User: A lone tyrosine is the only aromatic residue in the site where an 87-residue minibinder meets the Killer protein of Bartonella.

The target sequence is: MAIVSFKHKGLKLFFETGSHKGIQSAHAKKLANILVILDTISSPEQVTIKSYRLHALTGDLKGYWSMRVSANWRVTFRFIGTDIELVDYQDYH

The starting binder is: MLERIEREMREKARRHSRVGLLELQMIRSSRGEYVVLAIAYDSEDPEDDPVEVEVLGRYPGEPTDEQWAEVRRRASAFLDRIIERLR

Backbone model:
Amino acid sequence: MAIVSFKHKGLKLFFETGSHKGIQSAHAKKLANILVILDTISSPEQVTIKSYRLHALTGDLKGYWSMRVSANWRVTFRFIGTDIELVDYQDYH
Amino acid sequence: MLERIEREMREKARRHSRVGLLELQMIRSSRGEYVVLAIAYDSEDPEDDPVEVEVLGRYPGEPTDEQWAEVRRRASAFLDRIIERLR
């Protein structure tokens, strides 16, 4: 299993059950597609979907990666070995 | 084999103008599995978001001929669902 932990409870529930509690329903399809990718990859270079704008974060979030959900919303995570941990879903204004 | 299946699915998609790009990808997962992914777009611009990302199969070793036949069937079914959704 590639995803071993979430920081965001609503996103965790969505991943486990498909429930939209705790996420925006307008994001549900894109979040589902992002989660399929995160649950399968072992390294960032395996992500081929350009619109996700995958990039490494700096500063206080050094070691984390970001994928674009919308203009203001991001999914962030970090690798632990080849697994992914601390998956979060946040509004970044 | 992956490239052949992708070409077959792209040819099928061309008969339905609303399906844009279709990509198949095989990757090694964190668990060492061979995972086959399908990625479909409703435009020809790869900078647009895909409409669907789906796992077609997870295999402990490189897919066998029978497992590739399964991938082909699942790719065709995946494409049928996308075509119907985009009508």

How should I read what follows about its mutants?

Advisor: Every structure and every change in binding is a computed prediction, and none is measured. Each mutant is built on the running best and compared with it, beginning with the starting design.

User: Is D49N a tighter or a looser binder?

Advisor: Neither; predicted affinity is about the same. Asp49, in a binder loop, forms a salt bridge with target Lys30 and a hydrogen bond to target Ser51. Asparagine hydrogen-bonds to both, which suggests that a neutral polar group can stand in for the charge. Asp49 stays.

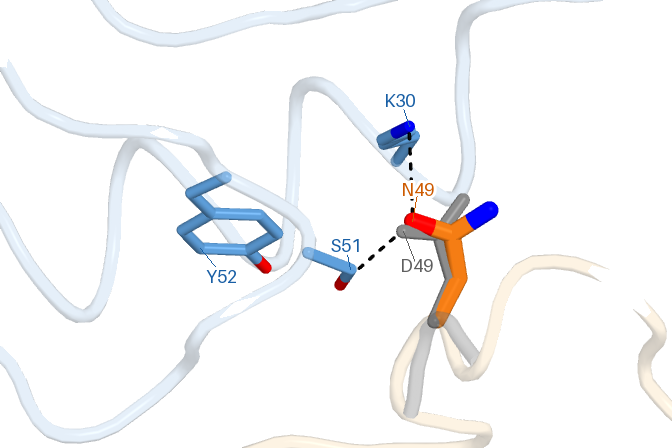
D49N beside target Lys30, Ser51 and Tyr52, with the old side chain gray, the new one orange and target residues blue. These views use one predicted model apiece and draw its polar contacts as dashes; the text counts only contacts that most of the models share.

User: Does Q25E disrupt association with the target?

Advisor: Yes, association is predicted to weaken, so Gln25 stays. From the binder's first strand, it hydrogen-bonds to the backbone of target Gln46. Glutamate engages target Thr48 instead. The likely cost is the amide, which can donate a hydrogen bond to a backbone carbonyl as a carboxylate cannot.

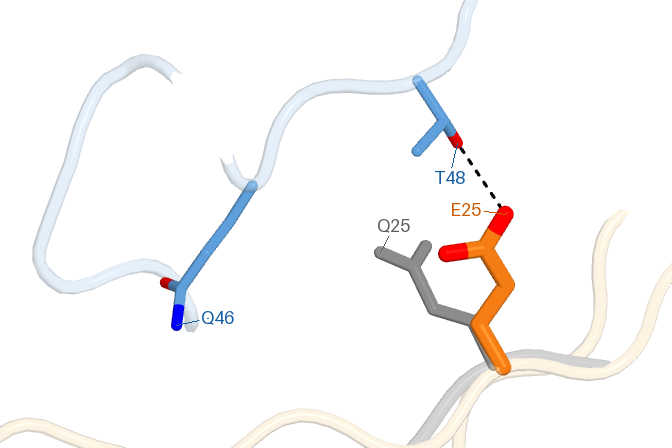
Q25E with target Gln46 and Thr48.

User: Does G57A improve recognition?

Advisor: Yes, predicted recognition improves, and this becomes the running best. Neither residue makes steady target contact from this spot in the binder's third strand, although binder Glu23 gains a hydrogen bond to target Thr48. Alanine may stiffen the strand, but the contacts offer no clear explanation.

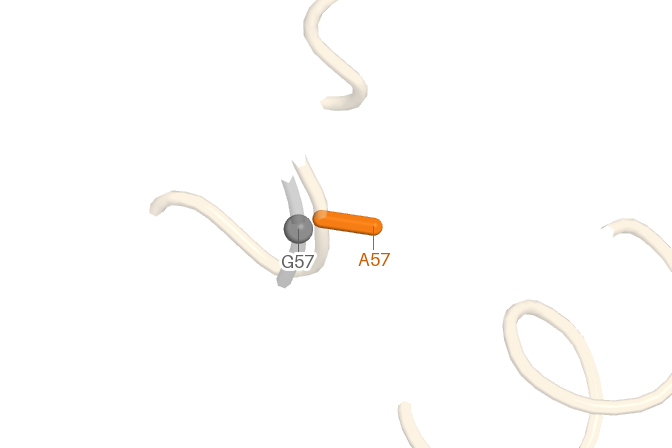
G57A, with no target residue near enough to draw.

User: Does V53L reduce the binder's hold?

Advisor: Yes, the modelled hold is reduced, and Val53 stays. This third-strand residue nestles against target Asn33, Val36 and Ile37, and its backbone hydrogen-bonds to Asn33. Leucine keeps those neighbours but loses the bond, while binder Leu37 and Pro50 lose packing contacts. The longer side chain probably nudges the sheet out of place.

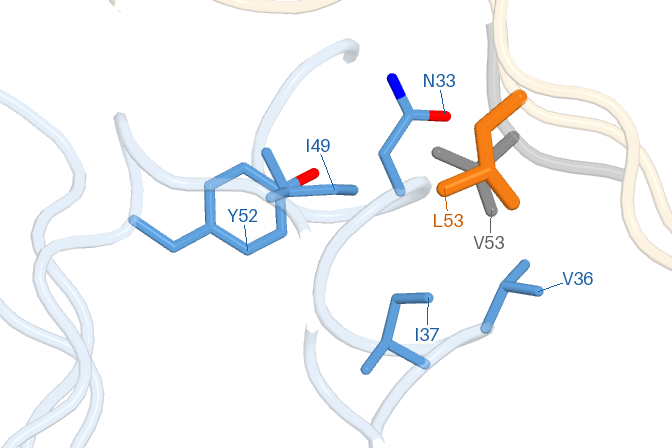
V53L among target Asn33, Val36, Ile37, Ile49 and Tyr52.

User: Does R28M/D49E/P50I make a better binder?

Advisor: No, a much worse one by prediction, and it is dropped. In the binder's first strand, Met28 loses the backbone hydrogen bonds Arg28 makes to target Ser42 and Gln46. In the loop, Glu49 keeps the salt bridge to target Lys30 but loses the Ser51 bond, while Ile50 rests on target Ile49 and Tyr52 as proline does. No single mutation can be blamed.

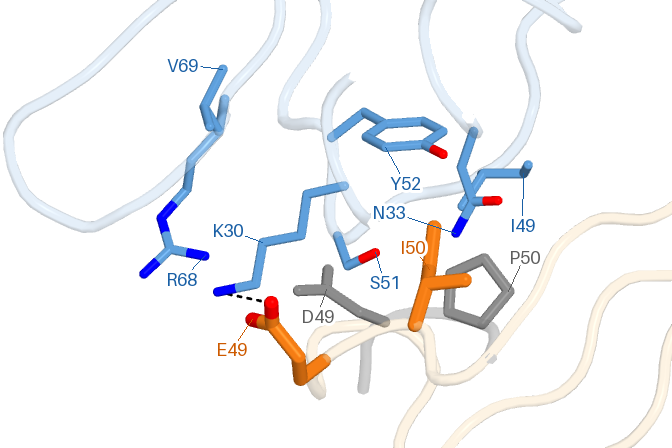
P50I and D49E near target Lys30, Asn33, Ile49, Ser51 and Tyr52.

User: Does binding get worse or better with I27Q/D48Y/V51E?

Advisor: Far worse, the predictions say, so none is kept. Binder Ile27, in the first strand, lies against target Thr40, Ile41 and Gln46; glutamine retains only Gln46. Binder Tyr48 grazes target Ser51 just as aspartate does, and binder Glu51 takes over Glu52's salt bridge to target Lys29. A polar group may suit the partly hydrophobic surface under position 27 poorly, though that mutation is not isolated.

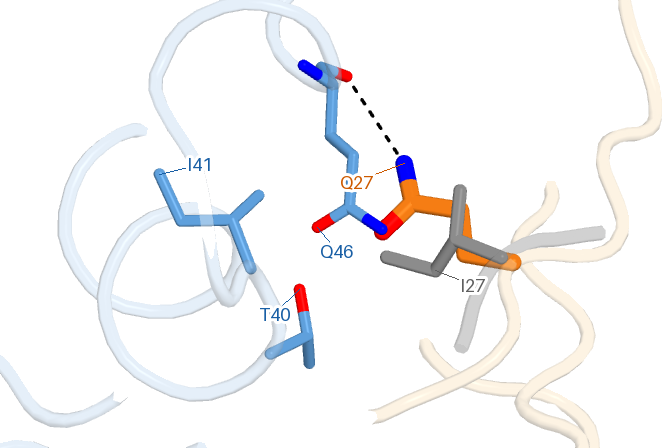
I27Q with target Thr40, Ile41 and Gln46.

User: Is L37F tighter or looser than the running best?

Advisor: Looser, as modelled, so leucine stays. Binder Leu37, in the second strand, sits on target Thr40. Phenylalanine meets target Ile37 instead, and a hydrogen bond from binder Ser30 to target Asp83 disappears. The ring may be too bulky to settle in the same spot.

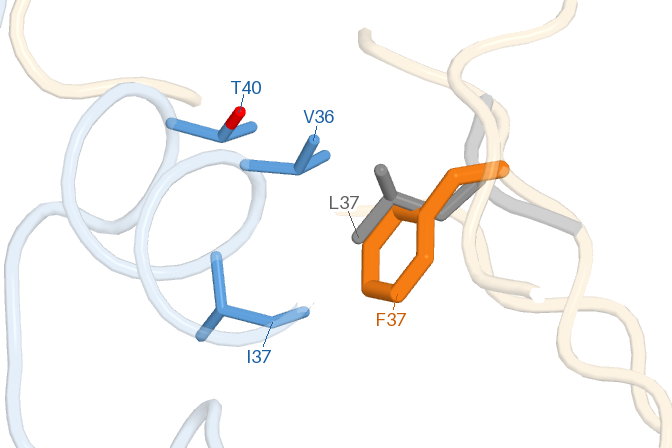
L37F with target Val36, Ile37 and Thr40.

User: Does S29L/S30Q/P50F disrupt association?

Advisor: Yes, predicted association suffers badly, and the mutant is set aside. In the running best, Ser29 brushes target Thr40 and Ser42, Ser30 engages target Thr82 and Asp83, and Pro50 lies on target Ile49 and Tyr52. All three replacements are larger, so crowding is plausible, but the mutant has no reliable placement from which to read contacts.

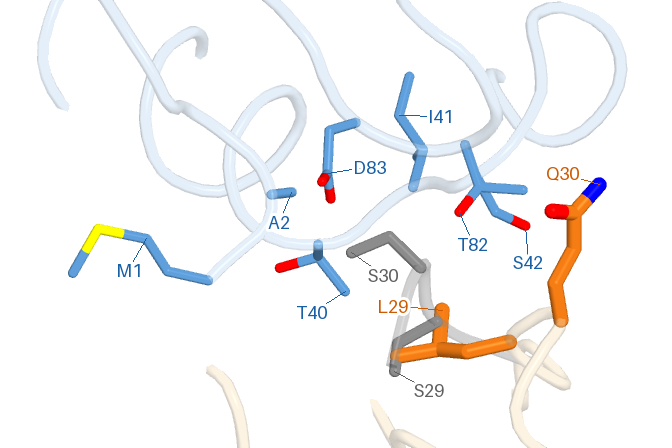
S30Q and S29L, laid onto the earlier design's pose, near target Met1, Thr40, Ser42, Thr82 and Asp83.

User: Does E52Q improve recognition?

Advisor: No, predicted recognition is essentially unchanged, and Glu52 remains. This third-strand binder residue forms a salt bridge with target Lys29, whereas glutamine only skims target Asn33. The bridge apparently contributes little, as is common for charge pairs exposed to water.

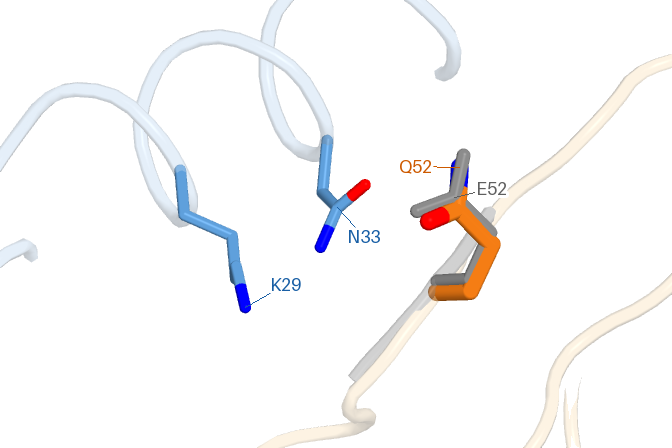
E52Q with target Lys29 and Asn33.

User: Does S30Q/E47Q/R58H reduce the hold?

Advisor: No, the computed hold is about the same, and the running best stands. In the binder's loops, Gln30 loses the bond to target Asp83 and Gln47 loses the salt bridge to target Arg53. Binder position 58 has little contact either way. Binder Arg28 also loses its backbone bonds, but binder Ser29 and Val35 now meet target Met1, perhaps compensating.

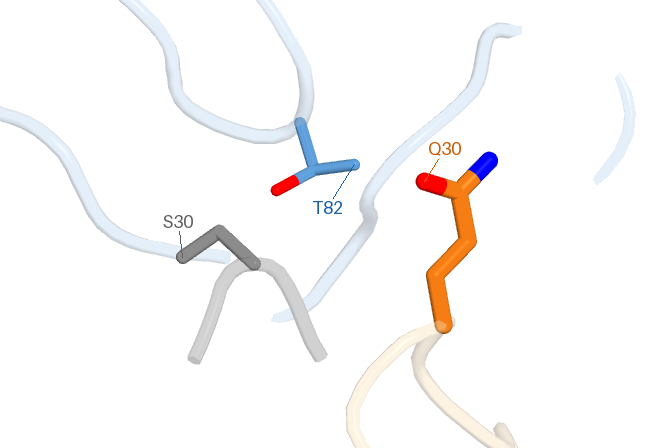
S30Q with target Thr82, the old binder laid onto the new pose.

User: Does L37V/P50V/R58V make a better binder?

Advisor: No, it is predicted to be far worse and is discarded. It replaces the binder residues resting on target Thr40 and on Ile49 and Tyr52, along with the peripheral Arg58. Valine has less reach than leucine and lacks proline's backbone constraint, but with no trustworthy model of the complex, the cause is uncertain.

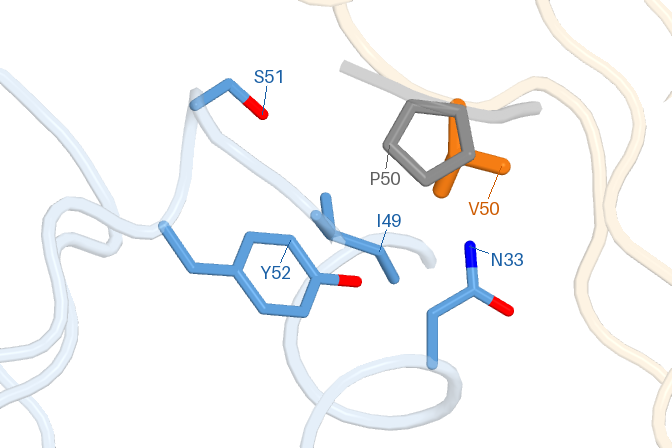
P50V, laid onto the earlier design's pose, with target Asn33, Ile49, Ser51 and Tyr52.

User: Is binding worse or better with E23V/I27V/E52K?

Advisor: Better, by prediction, and all three enter the running best. Binder Val23 gives up the hydrogen bond to target Thr48, Val27 contacts only target Gln46, and Lys52 has no salt bridge to target Lys29. Meanwhile, binder Gln25 adds a bond to Thr48 while keeping its Gln46 bond, and binder Ser30 packs against target Asp83. These shifts do not clearly explain the gain, and no one mutation can take the credit.

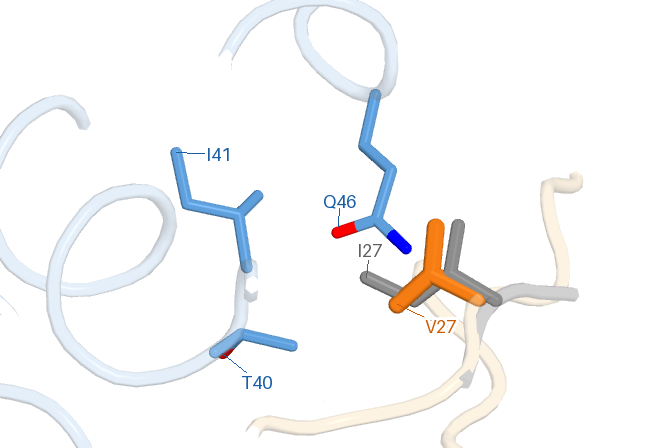
I27V with target Thr40, Ile41 and Gln46.

User: Is S30D/E47D/R58V tighter or looser?

Advisor: Its predicted binding is looser, so it is not kept. Binder Asp30 still touches target Thr82 but loses Asp83, possibly because like charges repel. The shorter binder Asp47 loses the salt bridge to target Arg53, Val58 makes no steady contact, and binder Arg28's backbone bonds go too. Their shares cannot be separated.

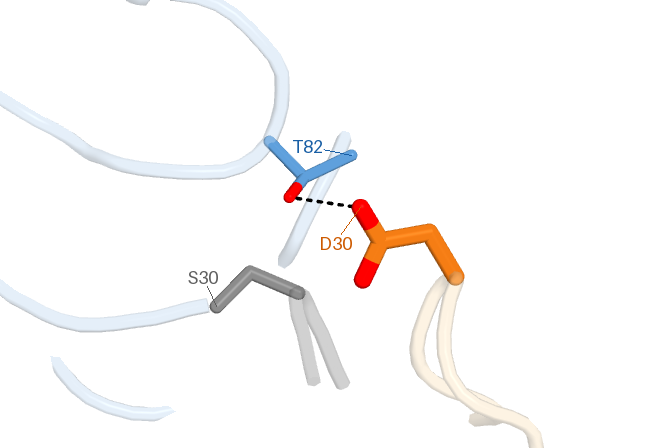
S30D with target Thr82, the old binder laid onto the new pose.

User: Does R28D/R31Y/D49A disrupt association?

Advisor: Yes, severely in the model, and the running best is unchanged. Binder Asp28 keeps both backbone bonds, and Tyr31 loses only a glancing contact with target Met1. Binder Ala49 forfeits the interactions with target Lys30 and the bond to Ser51, while binder Ser30 leaves target Thr82 and Asp83. Losing the polar group at 49 is a plausible contributor, though not tested alone.

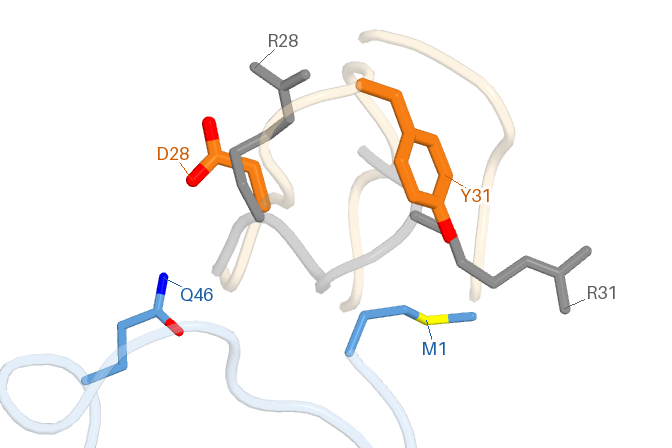
R28D and R31Y with target Met1 and Gln46.

User: Does S30T/P46I/V53A improve recognition?

Advisor: No, predicted recognition worsens, and all three are dropped. Binder Thr30 loses target Asp83, while Ile46, in a binder loop, gains contact with target Lys50. Binder Ala53 keeps the backbone bond to target Asn33 but no longer reaches Val36 or Ile37. Alanine may underfill that patch, although the other mutations could also matter.

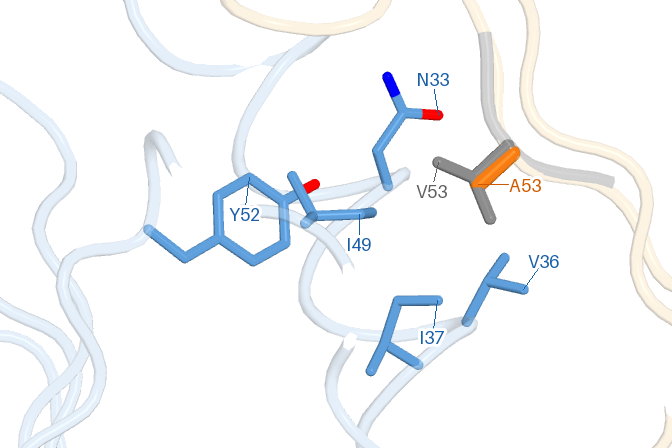
V53A among target Asn33, Val36, Ile37, Ile49 and Tyr52.

User: Does A38G reduce the hold?

Advisor: No, the predicted hold is about the same, and Ala38 stays. Neither residue makes steady target contact from this position in the binder's second strand, so the methyl group seems to matter little to the interface.

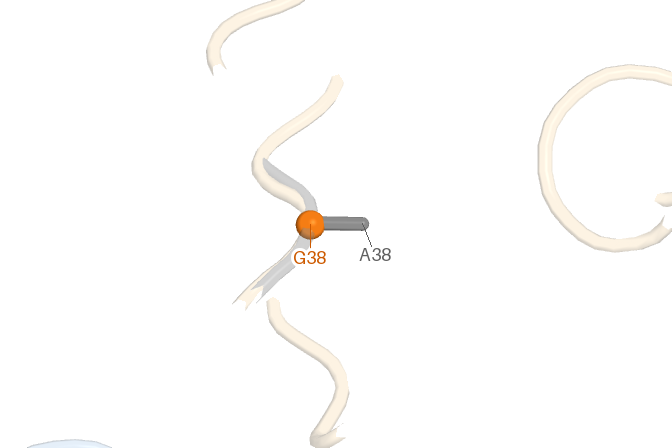
A38G, with no target residue near enough to draw.

User: Which design is best overall?

Advisor: The one carrying E23V/I27V/E52K/G57A. It is predicted to bind better than the starting design, and its interface is modelled with confidence.

Its sequence is: MLERIEREMREKARRHSRVGLLVLQMVRSSRGEYVVLAIAYDSEDPEDDPVKVEVLARYPGEPTDEQWAEVRRRASAFLDRIIERLR

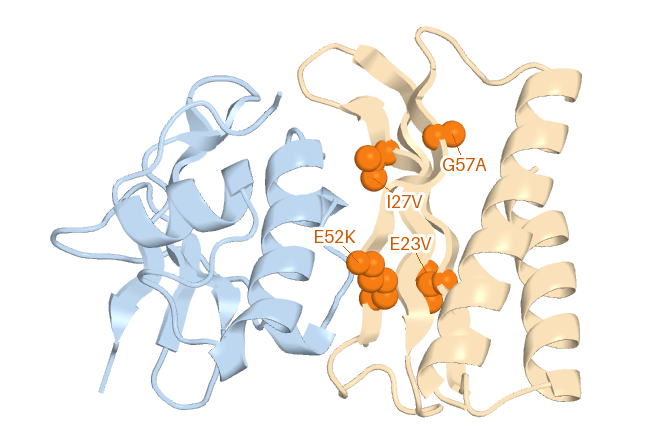
The final complex, with the target pale blue, the binder pale orange and side chains that differ from the start as orange spheres.

User: What does this target want from a binder?

Advisor: The predictions favor a sheet with modest-sized hydrophobic side chains facing the target's helical surface. Binder Val53 suits target Asn33, Val36 and Ile37 better than leucine does, and binder Leu37 suits target Thr40 better than phenylalanine. Binder Val35 and Ile39 add packing, and Pro50 covers target Ile49 and Tyr52. Every mutant replacing that proline fares far worse, though always alongside other mutations.

Around this patch, they favor an amide at binder position 25 for the backbone of target Gln46, and aspartate or asparagine at 49 for target Lys30 and Ser51. The best design also has valine at 27, backbone bonds from Arg28, serine at 30 beside target Asp83, and Glu47 paired with target Arg53, although a mutant lacking those last three interactions holds about as well as its parent. Alanine is preferred to glycine at 57, and the salt bridge to target Lys29 appears dispensable.

The predictions argue against extra bulk at binder positions 37 and 53 and a negative charge at 25. More tentatively, they disfavor glutamine at 27, aspartate at 30, and alanine at 49 or 53.